Mutations in a nanobody designed against KaiB

The target is the bacterial circadian clock protein KaiB: MRRKASAPRDRPRGEQKWDFRLYVAGQTARSIAAVQNLNRICEEYAAVGCKIRVIDVMKCPQVAAGEQIVALPTLVLRVPGGPSRRVIGDLSNTEKVLTGLRLRP

The starting nanobody, numbered sequentially along its chain, is: QVQLVESGGGLVQAGGSLRLSCAASGFTTNALNMHWYRQAPGKEREWVAAIDITGNPTHYADSVKGRFTISRDNAKNTVYLQMNSLKPEDTAVYYCNVVVFELNKEIKRYWGQGTQVTVSS

Predicted complex (target, then binder):
């Protein structure tokens, strides 16, 4: 067996569907911008695509407390088997988002 | 049923102009973020232009700035791409993309079938 006991070292992040939750304070100019920027990032960089759920904290404040959301908008990447990763803001800086979520090699 | 109908593609000489249209119908909401993408043979799809639900353009690719203008008619749920000063490098299939923004829901994305733009030198 090549490499003995381990599968090929396929990088899972660029080859997995990215699972995002985007926490917003209603439908505001800032939340609209965040959604657009996130969709662009997904279409341009997510090889397998993205799942994006937009969560309105104004209708369910308990969600923000449970996720320890301290500012809005906040993007949360769900990582199977690990802690979630997050970036605050309108996501206008693509490099900052990708680096902050560790989605760059 | 949701439909995206693209039109306006064709063959044009370098320096010419084309106007692409994408009519969106069958959506249950008017909160539509609308985009144009293009894909040339052998290349990855490129995000060309975007316009938000309020009619403000939010993106142009560097290669098209100053030459292309995105606009929309909200009454018709139609997005337009005015392409001026066309270059052979603009030759591609142009795709309409619609992103439905609804709070507390998963974002849904829809793609048109594409319209061919060919710019001859």
């Amino acid at each position: 067996m090549r490499r003995k006991a381990s599968a090929p070292r396929d990088r899972p992040r660029g080859e997995q569907k990215w699972d995002f939750r985007l926490y917003v304070a209603g439908q505001t100019a800032r939340s609209i911008a965040a959604v657009q920027n996130l969709n662009r990032i997904c279409e341009e960089y997510a090889a397998v695509g993205c799942k994006i759920r937009v969560i309105d904290v104004m209708k369910c404040p308990q969600v923000a407390a449970g996720e320890q959301i301290v500012a809005l908008p906040t993007l949360v990447l769900r990582v199977p088997g690990g802690p979630s990763r997050r970036v605050i803001g309108d996501l206008s800086n693509t490099e900052k988002v990708l680096t902050g979520l560790r989605l760059r090699p | 049923q949701v439909q995206l109908v693209e039109s306006g593609g064709g063959l044009v000489q370098a320096g010419g102009s084309l106007r692409l249209s994408c009519a969106a119908s069958g959506f249950t909401t008017n909160a539509l973020n609308m985009h144009w993408y293009r894909q040339a043979p052998g290349k990855e799809r490129e995000w060309v232009a975007a316009i938000d639900i309020t009619g403000n353009p939010t993106h142009y690719a560097d290669s098209v700035k100053g030459r292309f203008t995105i606009s929309r008619d909200n009454a018709k749920n139609t997005v337009y791409l005015q392409m001026n000063s066309l270059k052979p490098e603009d030759t591609a299939v142009y795709y309409c993309n619609v992103v439905v923004f609804e709070l507390n829901k998963e974002i849904k994305r829809y793609w048109g079938q594409g319209t061919q733009v060919t710019v001859s030198s």

All structures and changes in binding described here are computational predictions rather than experimental observations.

1. The mutation p.Ile107Phe alters a residue of the binder's CDR3 that rests against target Val35, Ile52 and Val54 and shares a backbone hydrogen bond with Ile52. For this variant, binding at the interface is predicted to be worse, and the starting sequence remains the working design. No reliable pose emerges. The aromatic ring is probably too bulky for the space between the target's helix and strand.

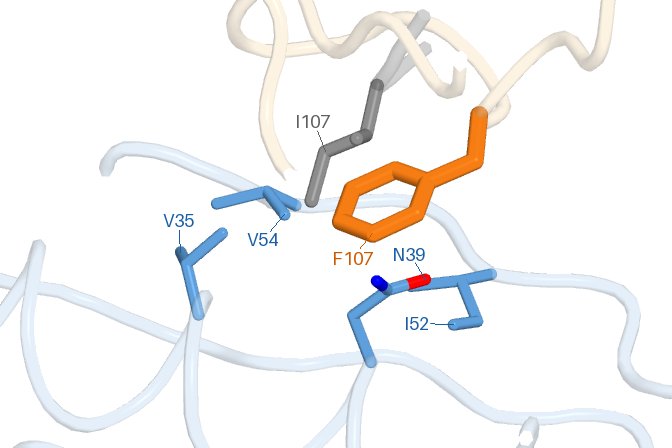
Position 107 in p.Ile107Phe with target Val35, Ile52 and Val54, showing the old side chain in gray, the new one in orange and the target in blue. Dashes in these pictures mark polar contacts in a single prediction; the text follows the consensus of the predictions, so the two can differ.

2. In p.Phe101Leu, CDR3 loses a ring that lies against target Gln27, Ile32, Val35 and Val54. The variant's predicted binding falls far short of the working design's, and its placement is uncertain. Leucine is also hydrophobic, but it may lack the broad, flat face needed to cover this patch.

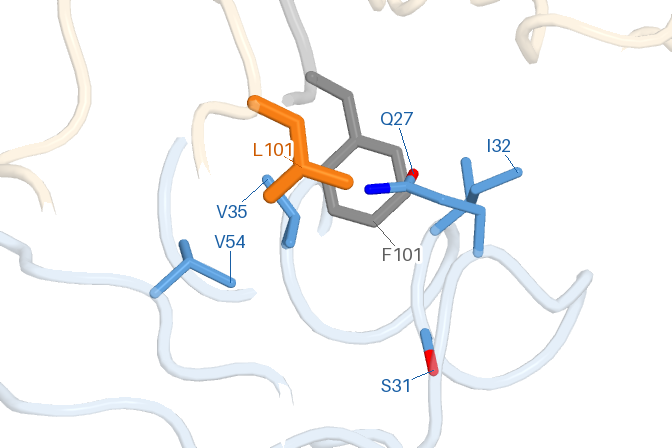
The p.Phe101Leu site with target Gln27, Ile32, Val35 and Val54.

3. The mutation p.Asp52Leu replaces a CDR2 residue that only grazes target Ile32 and Gln36. If the binder acquires it, the complex is expected to be much less stable. No dependable pose is found. Such light contacts do not explain the loss, although aspartate may help to shape its own loop.

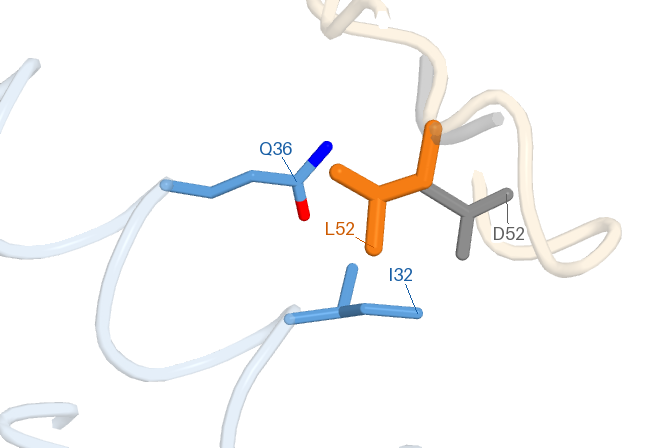
The p.Asp52Leu variant laid onto the earlier design's pose, with target Ile32 and Gln36.

4. With p.Glu106Arg, the charge is reversed at a CDR3 position that touches target Lys51. As far as predicted binding goes, the mutation is detrimental. The variant cannot be placed with confidence. Repulsion is a likely cause, since both Lys51 and Arg53 on this target strand are positive.

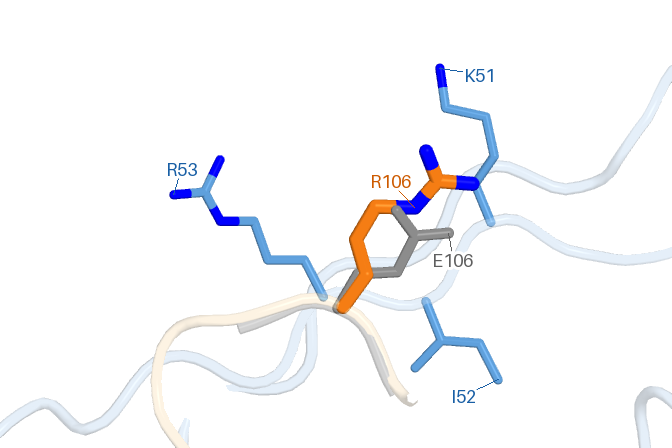
The p.Glu106Arg site with target Lys51, Ile52 and Arg53.

5. The mutation p.Arg109Ile removes a CDR3 side chain that forms a salt bridge with target Glu43 and hydrogen bonds with Asn39 and the backbone of Cys50. Modelled binding is far worse than that of the working design, and the pose is unresolved. Isoleucine can supply none of these polar interactions, which plausibly accounts for the loss.

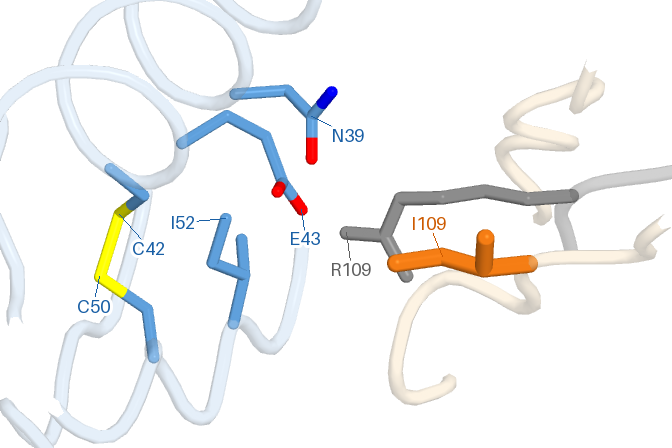
The p.Arg109Ile site with target Asn39, Glu43 and Cys50.

6. In p.Asp52Phe, an aromatic ring replaces the CDR2 aspartate at the fringe of target Ile32 and Gln36. The interface is predicted to bind less well, and no trustworthy arrangement results. Together with the leucine variant, this suggests that the position is poorly suited to large hydrophobic groups.

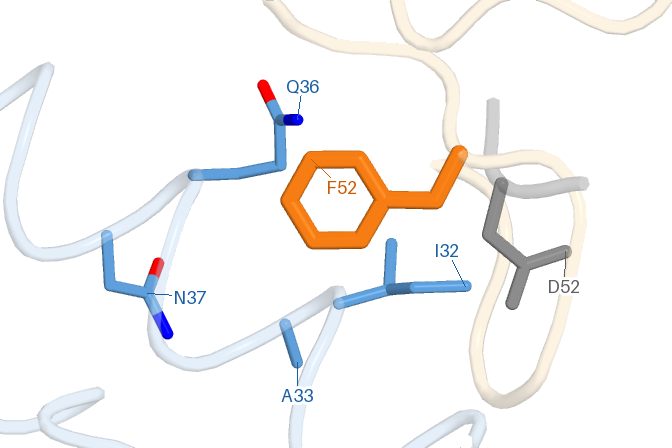
The p.Asp52Phe site with target Ile32, Gln36 and Asn37.

7. The mutation p.Ile107Val trims one carbon from the CDR3 residue that meets target Val35, Ile52 and Val54. The variant outperforms the working design in predicted binding and takes its place. Val107 keeps the contact and backbone bond with target Ile52, and the pose shifts. Binder Leu32 now meets target Val35, His35 bonds to target Glu43, and Leu103 reaches target Gln27. Binder Trp47 leaves target Arg40, while Asn104 and Arg109 lose their bonds to target Arg53 and Cys50, respectively. The smaller side chain may let the binder settle more comfortably while retaining the β-branching that suits a strand.

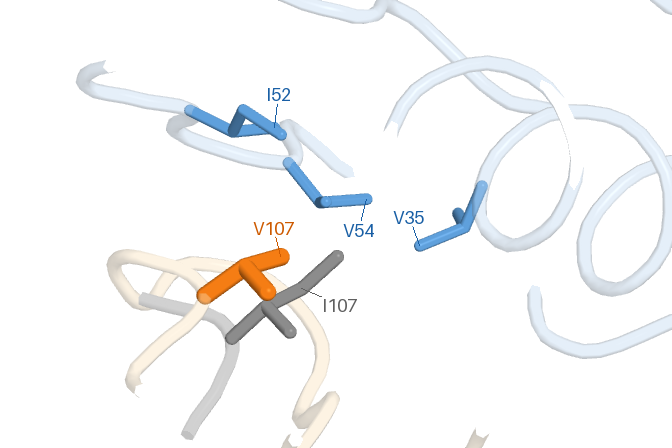
The p.Ile107Val site with target Val35, Ile52 and Val54.

8. This variant combines p.Ile53Tyr, p.Asn104Glu and p.Lys105Phe. In CDR2, Ile53 touches target Ile32 and bonds through its backbone to Gln36. In CDR3, Asn104 and Lys105 pair with the backbone of target Val54, and Asn104 also bonds to that of Asp56. With all three mutations, the complex is expected to be far less stable, and it has no well-defined pose. A glutamate near target Asp56 or the added aromatic bulk could be responsible, but the effects cannot be separated.

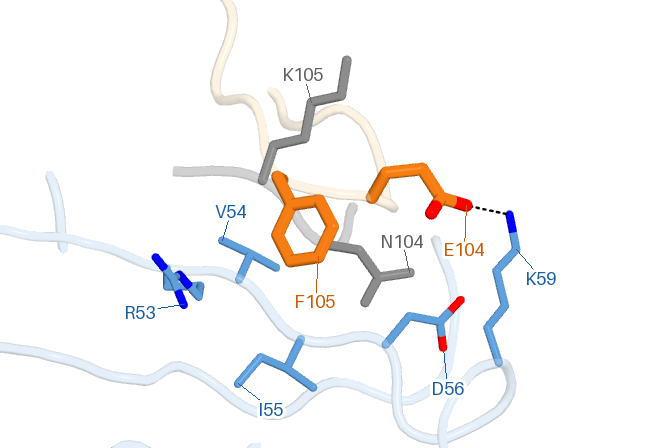
The p.Asn104Glu and p.Lys105Phe sites with target Arg53, Val54 and Asp56.

9. The mutation p.Asp52Glu lengthens the CDR2 acid, which now only brushes target Gln36. For predicted binding, it is detrimental and is not kept. Glu52 meets Gln36 more fully, but the pose moves. Binder Asn33, Tyr37 and Trp47 gain contacts with target Gln36, Glu43 and Glu44, respectively, while binder Leu32 leaves target Val35 and His35 loses its bond to Glu43. The exchange appears unfavorable, and the longer acid forms no salt bridge to offset it.

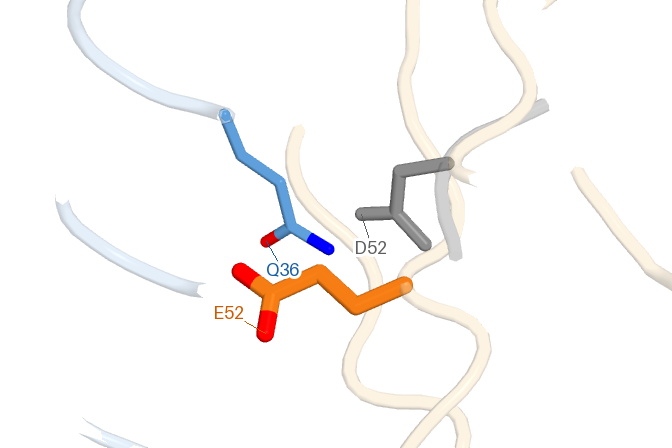
The p.Asp52Glu site with target Gln36.

10. In p.Thr29Ser, a methyl group is removed from a CDR1 residue that scarcely reaches target Gln27. Computed binding is roughly on par with that of the working design, which is retained. Ser29 makes no lasting contact, and binder Asn104 regains its backbone bond to target Arg53. The methyl group seems to contribute little.

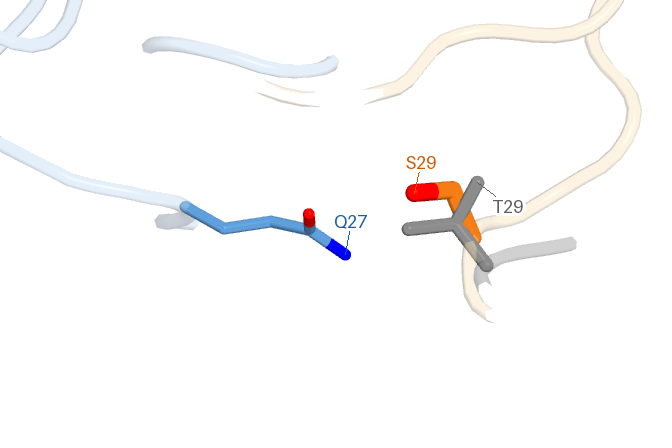
The p.Thr29Ser site with target Gln27.

11. Here p.Asn30Val in CDR1 accompanies p.Asp52Glu and p.Pro57Arg in CDR2. Asp52 grazes target Gln36, and the other two residues have no persistent contact. The interface is predicted to bind better, and this variant becomes the working design. Val30 lightly touches target Gln27 and Ile32, Glu52 lies against Gln36 and forms a salt bridge with Arg40, and Arg57 also contacts Arg40 despite their like charges. Binder Asn104 recovers its bond to target Arg53. Because p.Asp52Glu alone was unfavorable, any benefit from it seems to depend on its companions. Replacing the proline might free the loop to present the acid to Arg40.

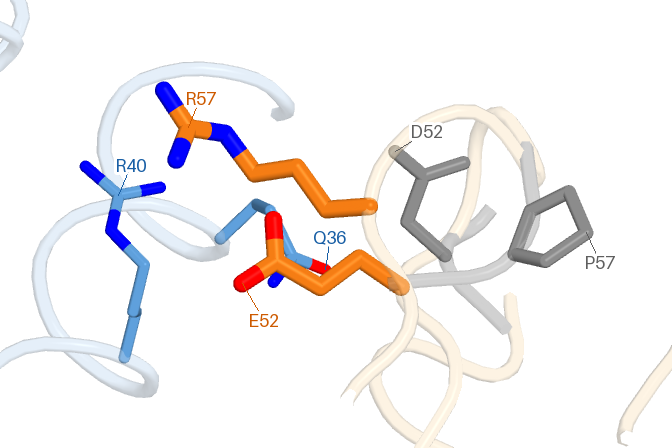
The p.Asp52Glu and p.Pro57Arg sites with target Gln36 and Arg40.

12. The mutations p.Leu103Gly, p.Asn104Val and p.Val107Leu all fall in CDR3. Leu103 touches target Gly26 and Asp56, Asn104 bonds to Arg53, Val54 and Asp56, and Val107 pairs with Ile52. The variant greatly underperforms the working design in predicted binding, and its orientation is undetermined. Lost packing at 103, a missing amide at 104 and crowding at 107 are all possible contributors.

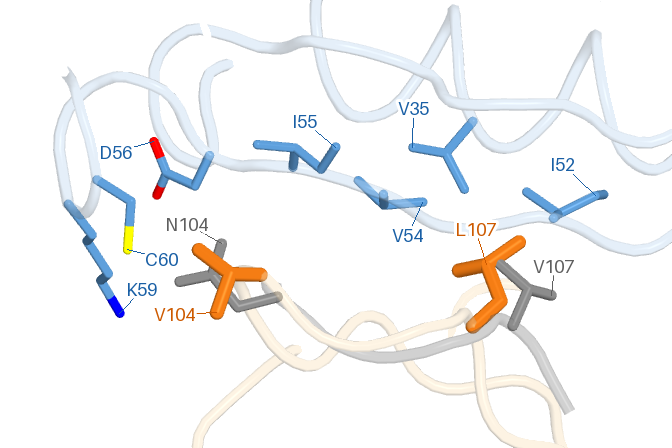
The p.Asn104Val and p.Val107Leu sites with target Val35, Ile52, Val54 and Asp56.

13. The mutation p.Leu103Phe enlarges the CDR3 residue beside target Gly26 and Asp56. Once the binder acquires it, the complex is expected to be more stable, so it enters the working design. Phe103 keeps both contacts and adds target Val24, Gln27 and Val54. Hydrogen bonds from binder His35, Asn104 and Lys105 to target Glu43, Asp56 and Val54, respectively, are lost. The wider surface covered by the ring apparently outweighs them.

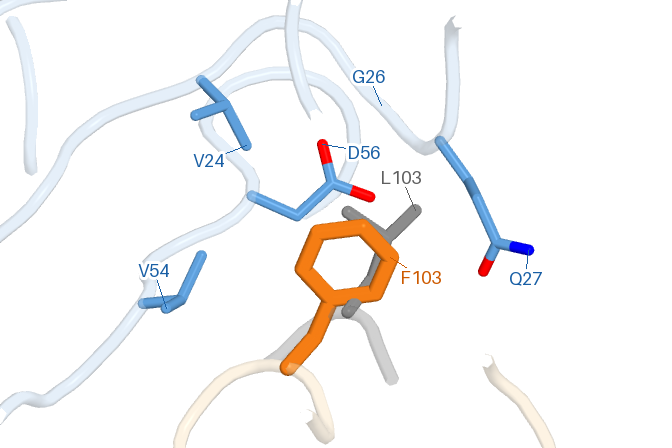
The p.Leu103Phe site with target Val24, Gly26, Gln27, Val54 and Asp56.

14. In p.Phe101Ile, a branched aliphatic side chain replaces the CDR3 ring that now spans target Val35 and Val54. The mutation is predicted to be detrimental to binding. Ile101 touches Ile32 and Val35 but misses Val54. The three hydrogen bonds lost with p.Leu103Phe return, while binder Thr29 leaves target Gln27 and Phe103 leaves Asp56. As with leucine, hydrophobicity alone seems an inadequate substitute for the ring's size and shape.

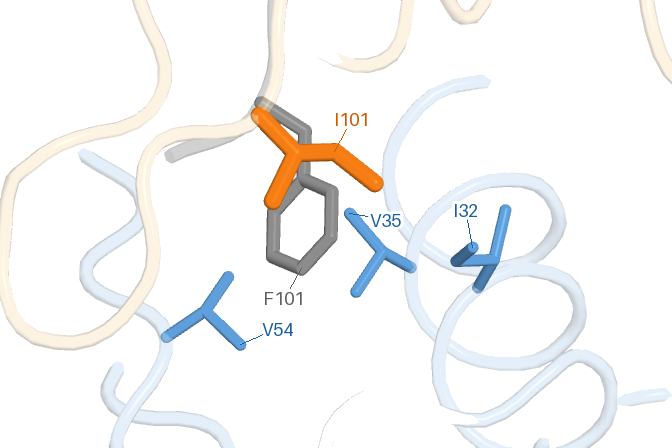
The p.Phe101Ile site with target Ile32, Val35 and Val54.

15. The mutation p.His35Pro affects the end of CDR1, where histidine currently makes only glancing contact with target Ala5 and Glu43. Modelled binding is worse than that of the working design. Pro35 sits against Glu43 in a shifted pose. Binder Thr54, His59 and Phe103 gain interactions with target Gln36, Arg40 and Ser31, respectively, but Asn33 loses its bond to Gln36 and Thr29 leaves Gln27. Proline lacks a backbone hydrogen-bond donor and may distort the binder's strand here.

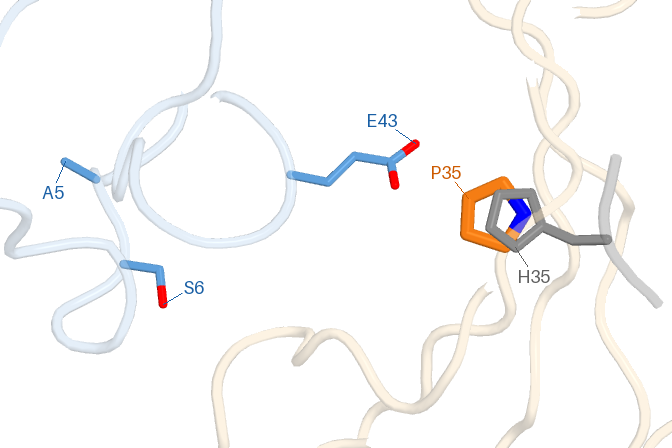
The p.His35Pro site with target Ala5, Ser6 and Glu43.

16. This variant joins p.Glu52Ser and p.His59Val in CDR2 with p.Phe101Met in CDR3. Glu52 contacts target Gln36 and forms the salt bridge with Arg40, His59 skims Arg3, and Phe101 covers Val35 and Val54. The interface is predicted to bind worse. Ser52 only brushes Gln36, Val59 has no stable partner, and Met101 touches Ile32, Val35 and Val54. Among other changes, binder Leu32 and Arg57 lose their contacts with target Val35 and Arg40. The missing salt bridge and the missing ring are both plausible causes.

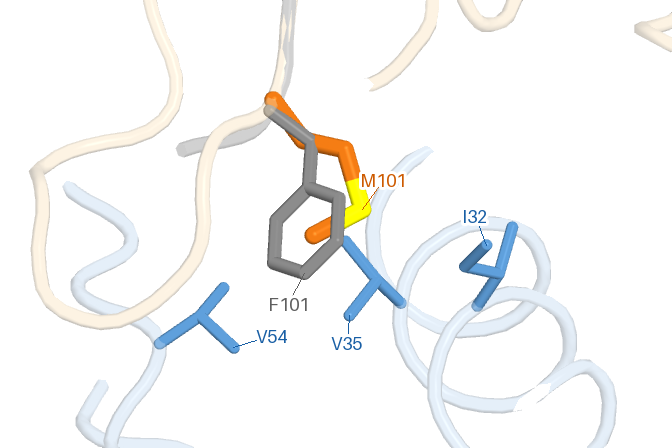
The p.Phe101Met site with target Ile32, Val35 and Val54.

17. The mutations p.Leu32Arg, p.Phe101Gly and p.Arg109Glu are made together. Leu32 of CDR1 lies against target Val35 and Gln36, Phe101 covers Val35 and Val54, and Arg109 has no consistent contact at this stage. The variant's predicted binding falls far below the working design's, with no credible pose. Both hydrophobic partners of target Val35 are removed, and an acid may be brought near target Glu43, although no single cause is isolated.

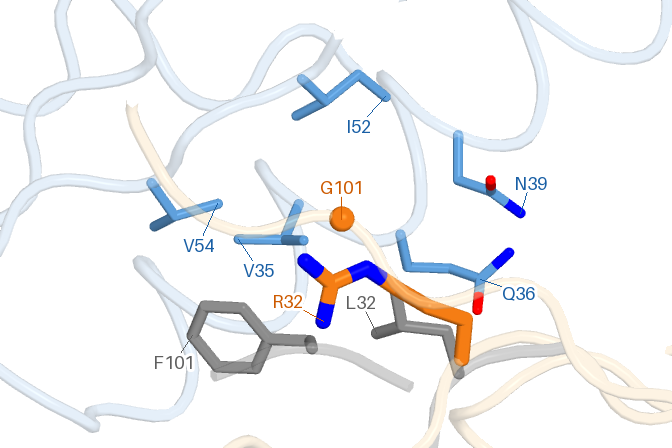
The p.Leu32Arg and p.Phe101Gly sites laid onto the earlier design's pose, with target Val35, Gln36 and Val54.

18. In this variant, p.Ala31Ile in CDR1 and p.Thr54Ser in CDR2 change residues without regular target contacts, while p.Lys105Gly removes a CDR3 side chain that grazes target Ile52, Arg53 and Val54. The complex is expected to be more stable, and all three mutations join the working design. Ile31 and Ser54 still make no steady contact, but Gly105 restores the backbone bond with target Val54. Binder His35 bonds to target Glu43 again, Phe103 extends to Ser31 and Ile32, and Thr29 leaves Gln27. Glycine may ease strand pairing and relieve repulsion from target Arg53, though the gain belongs to the set as a whole.

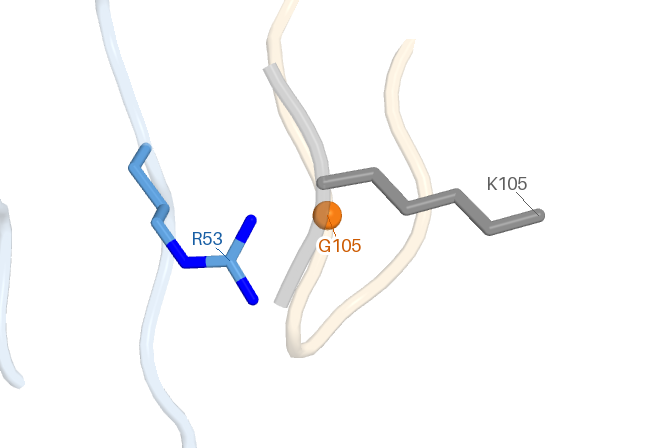
The p.Lys105Gly site with target Arg53.

19. The mutations p.Asn33Ser, p.Phe103Leu and p.Lys108Glu involve CDR1 and CDR3. Asn33 bonds to target Gln36 and Glu43, Phe103 contacts Val24, Gln27, Ser31, Ile32, Val54 and Asp56, and Lys108 has no fixed partner. Together they are strongly detrimental to predicted binding, and the pose becomes uncertain. Reversing p.Leu103Phe probably contributes, given its earlier benefit, and serine may be too short to keep the bonds of Asn33.

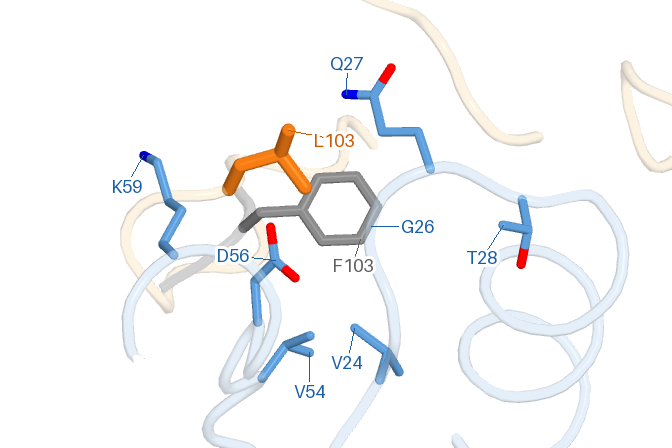
The p.Phe103Leu site with target Val24, Gln27, Val54 and Asp56.

The best design is variant 18, which has a confidently modelled interface and is predicted to bind far better than the starting nanobody. It carries p.Asn30Val, p.Ala31Ile, p.Asp52Glu, p.Thr54Ser, p.Pro57Arg, p.Leu103Phe, p.Lys105Gly and p.Ile107Val.

Its sequence is: QVQLVESGGGLVQAGGSLRLSCAASGFTTVILNMHWYRQAPGKEREWVAAIEISGNRTHYADSVKGRFTISRDNAKNTVYLQMNSLKPEDTAVYYCNVVVFEFNGEVKRYWGQGTQVTVSS

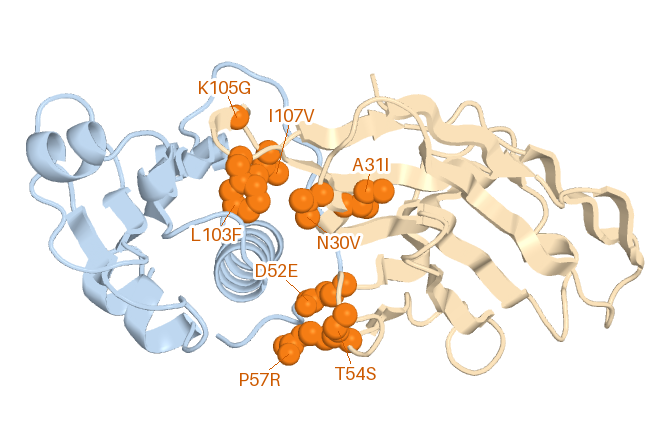
The whole final complex, with the target in pale blue, the binder in pale orange and the side chains that differ from the start as orange spheres.

The predictions favor a binder whose CDR3 pairs with the edge of KaiB's strand at Ile52 to Val54 and covers the adjacent hydrophobic surface. Phenylalanine is preferred at binder positions 101 and 103, over target Val35 and Val54 and over Val24, Ile32 and Val54, respectively. Position 107 favors a compact valine, and 106 an acid facing target Lys51 and Arg53. Asn104 and Gly105 supply backbone pairing, although neither was tested alone.

Along the target's helix, the favored design places binder Leu32 against Val35, with Asn33 bonding to Gln36 and Glu43, and His35 and Arg109 also engaging Glu43. Binder Glu52 pairs with target Arg40, but is favored only in the company of other mutations. The predictions argue against smaller, nonaromatic residues at binder positions 101 and 103, bulk at 107, a positive charge at 106, hydrophobic replacements at 52 or 109, and proline at 35.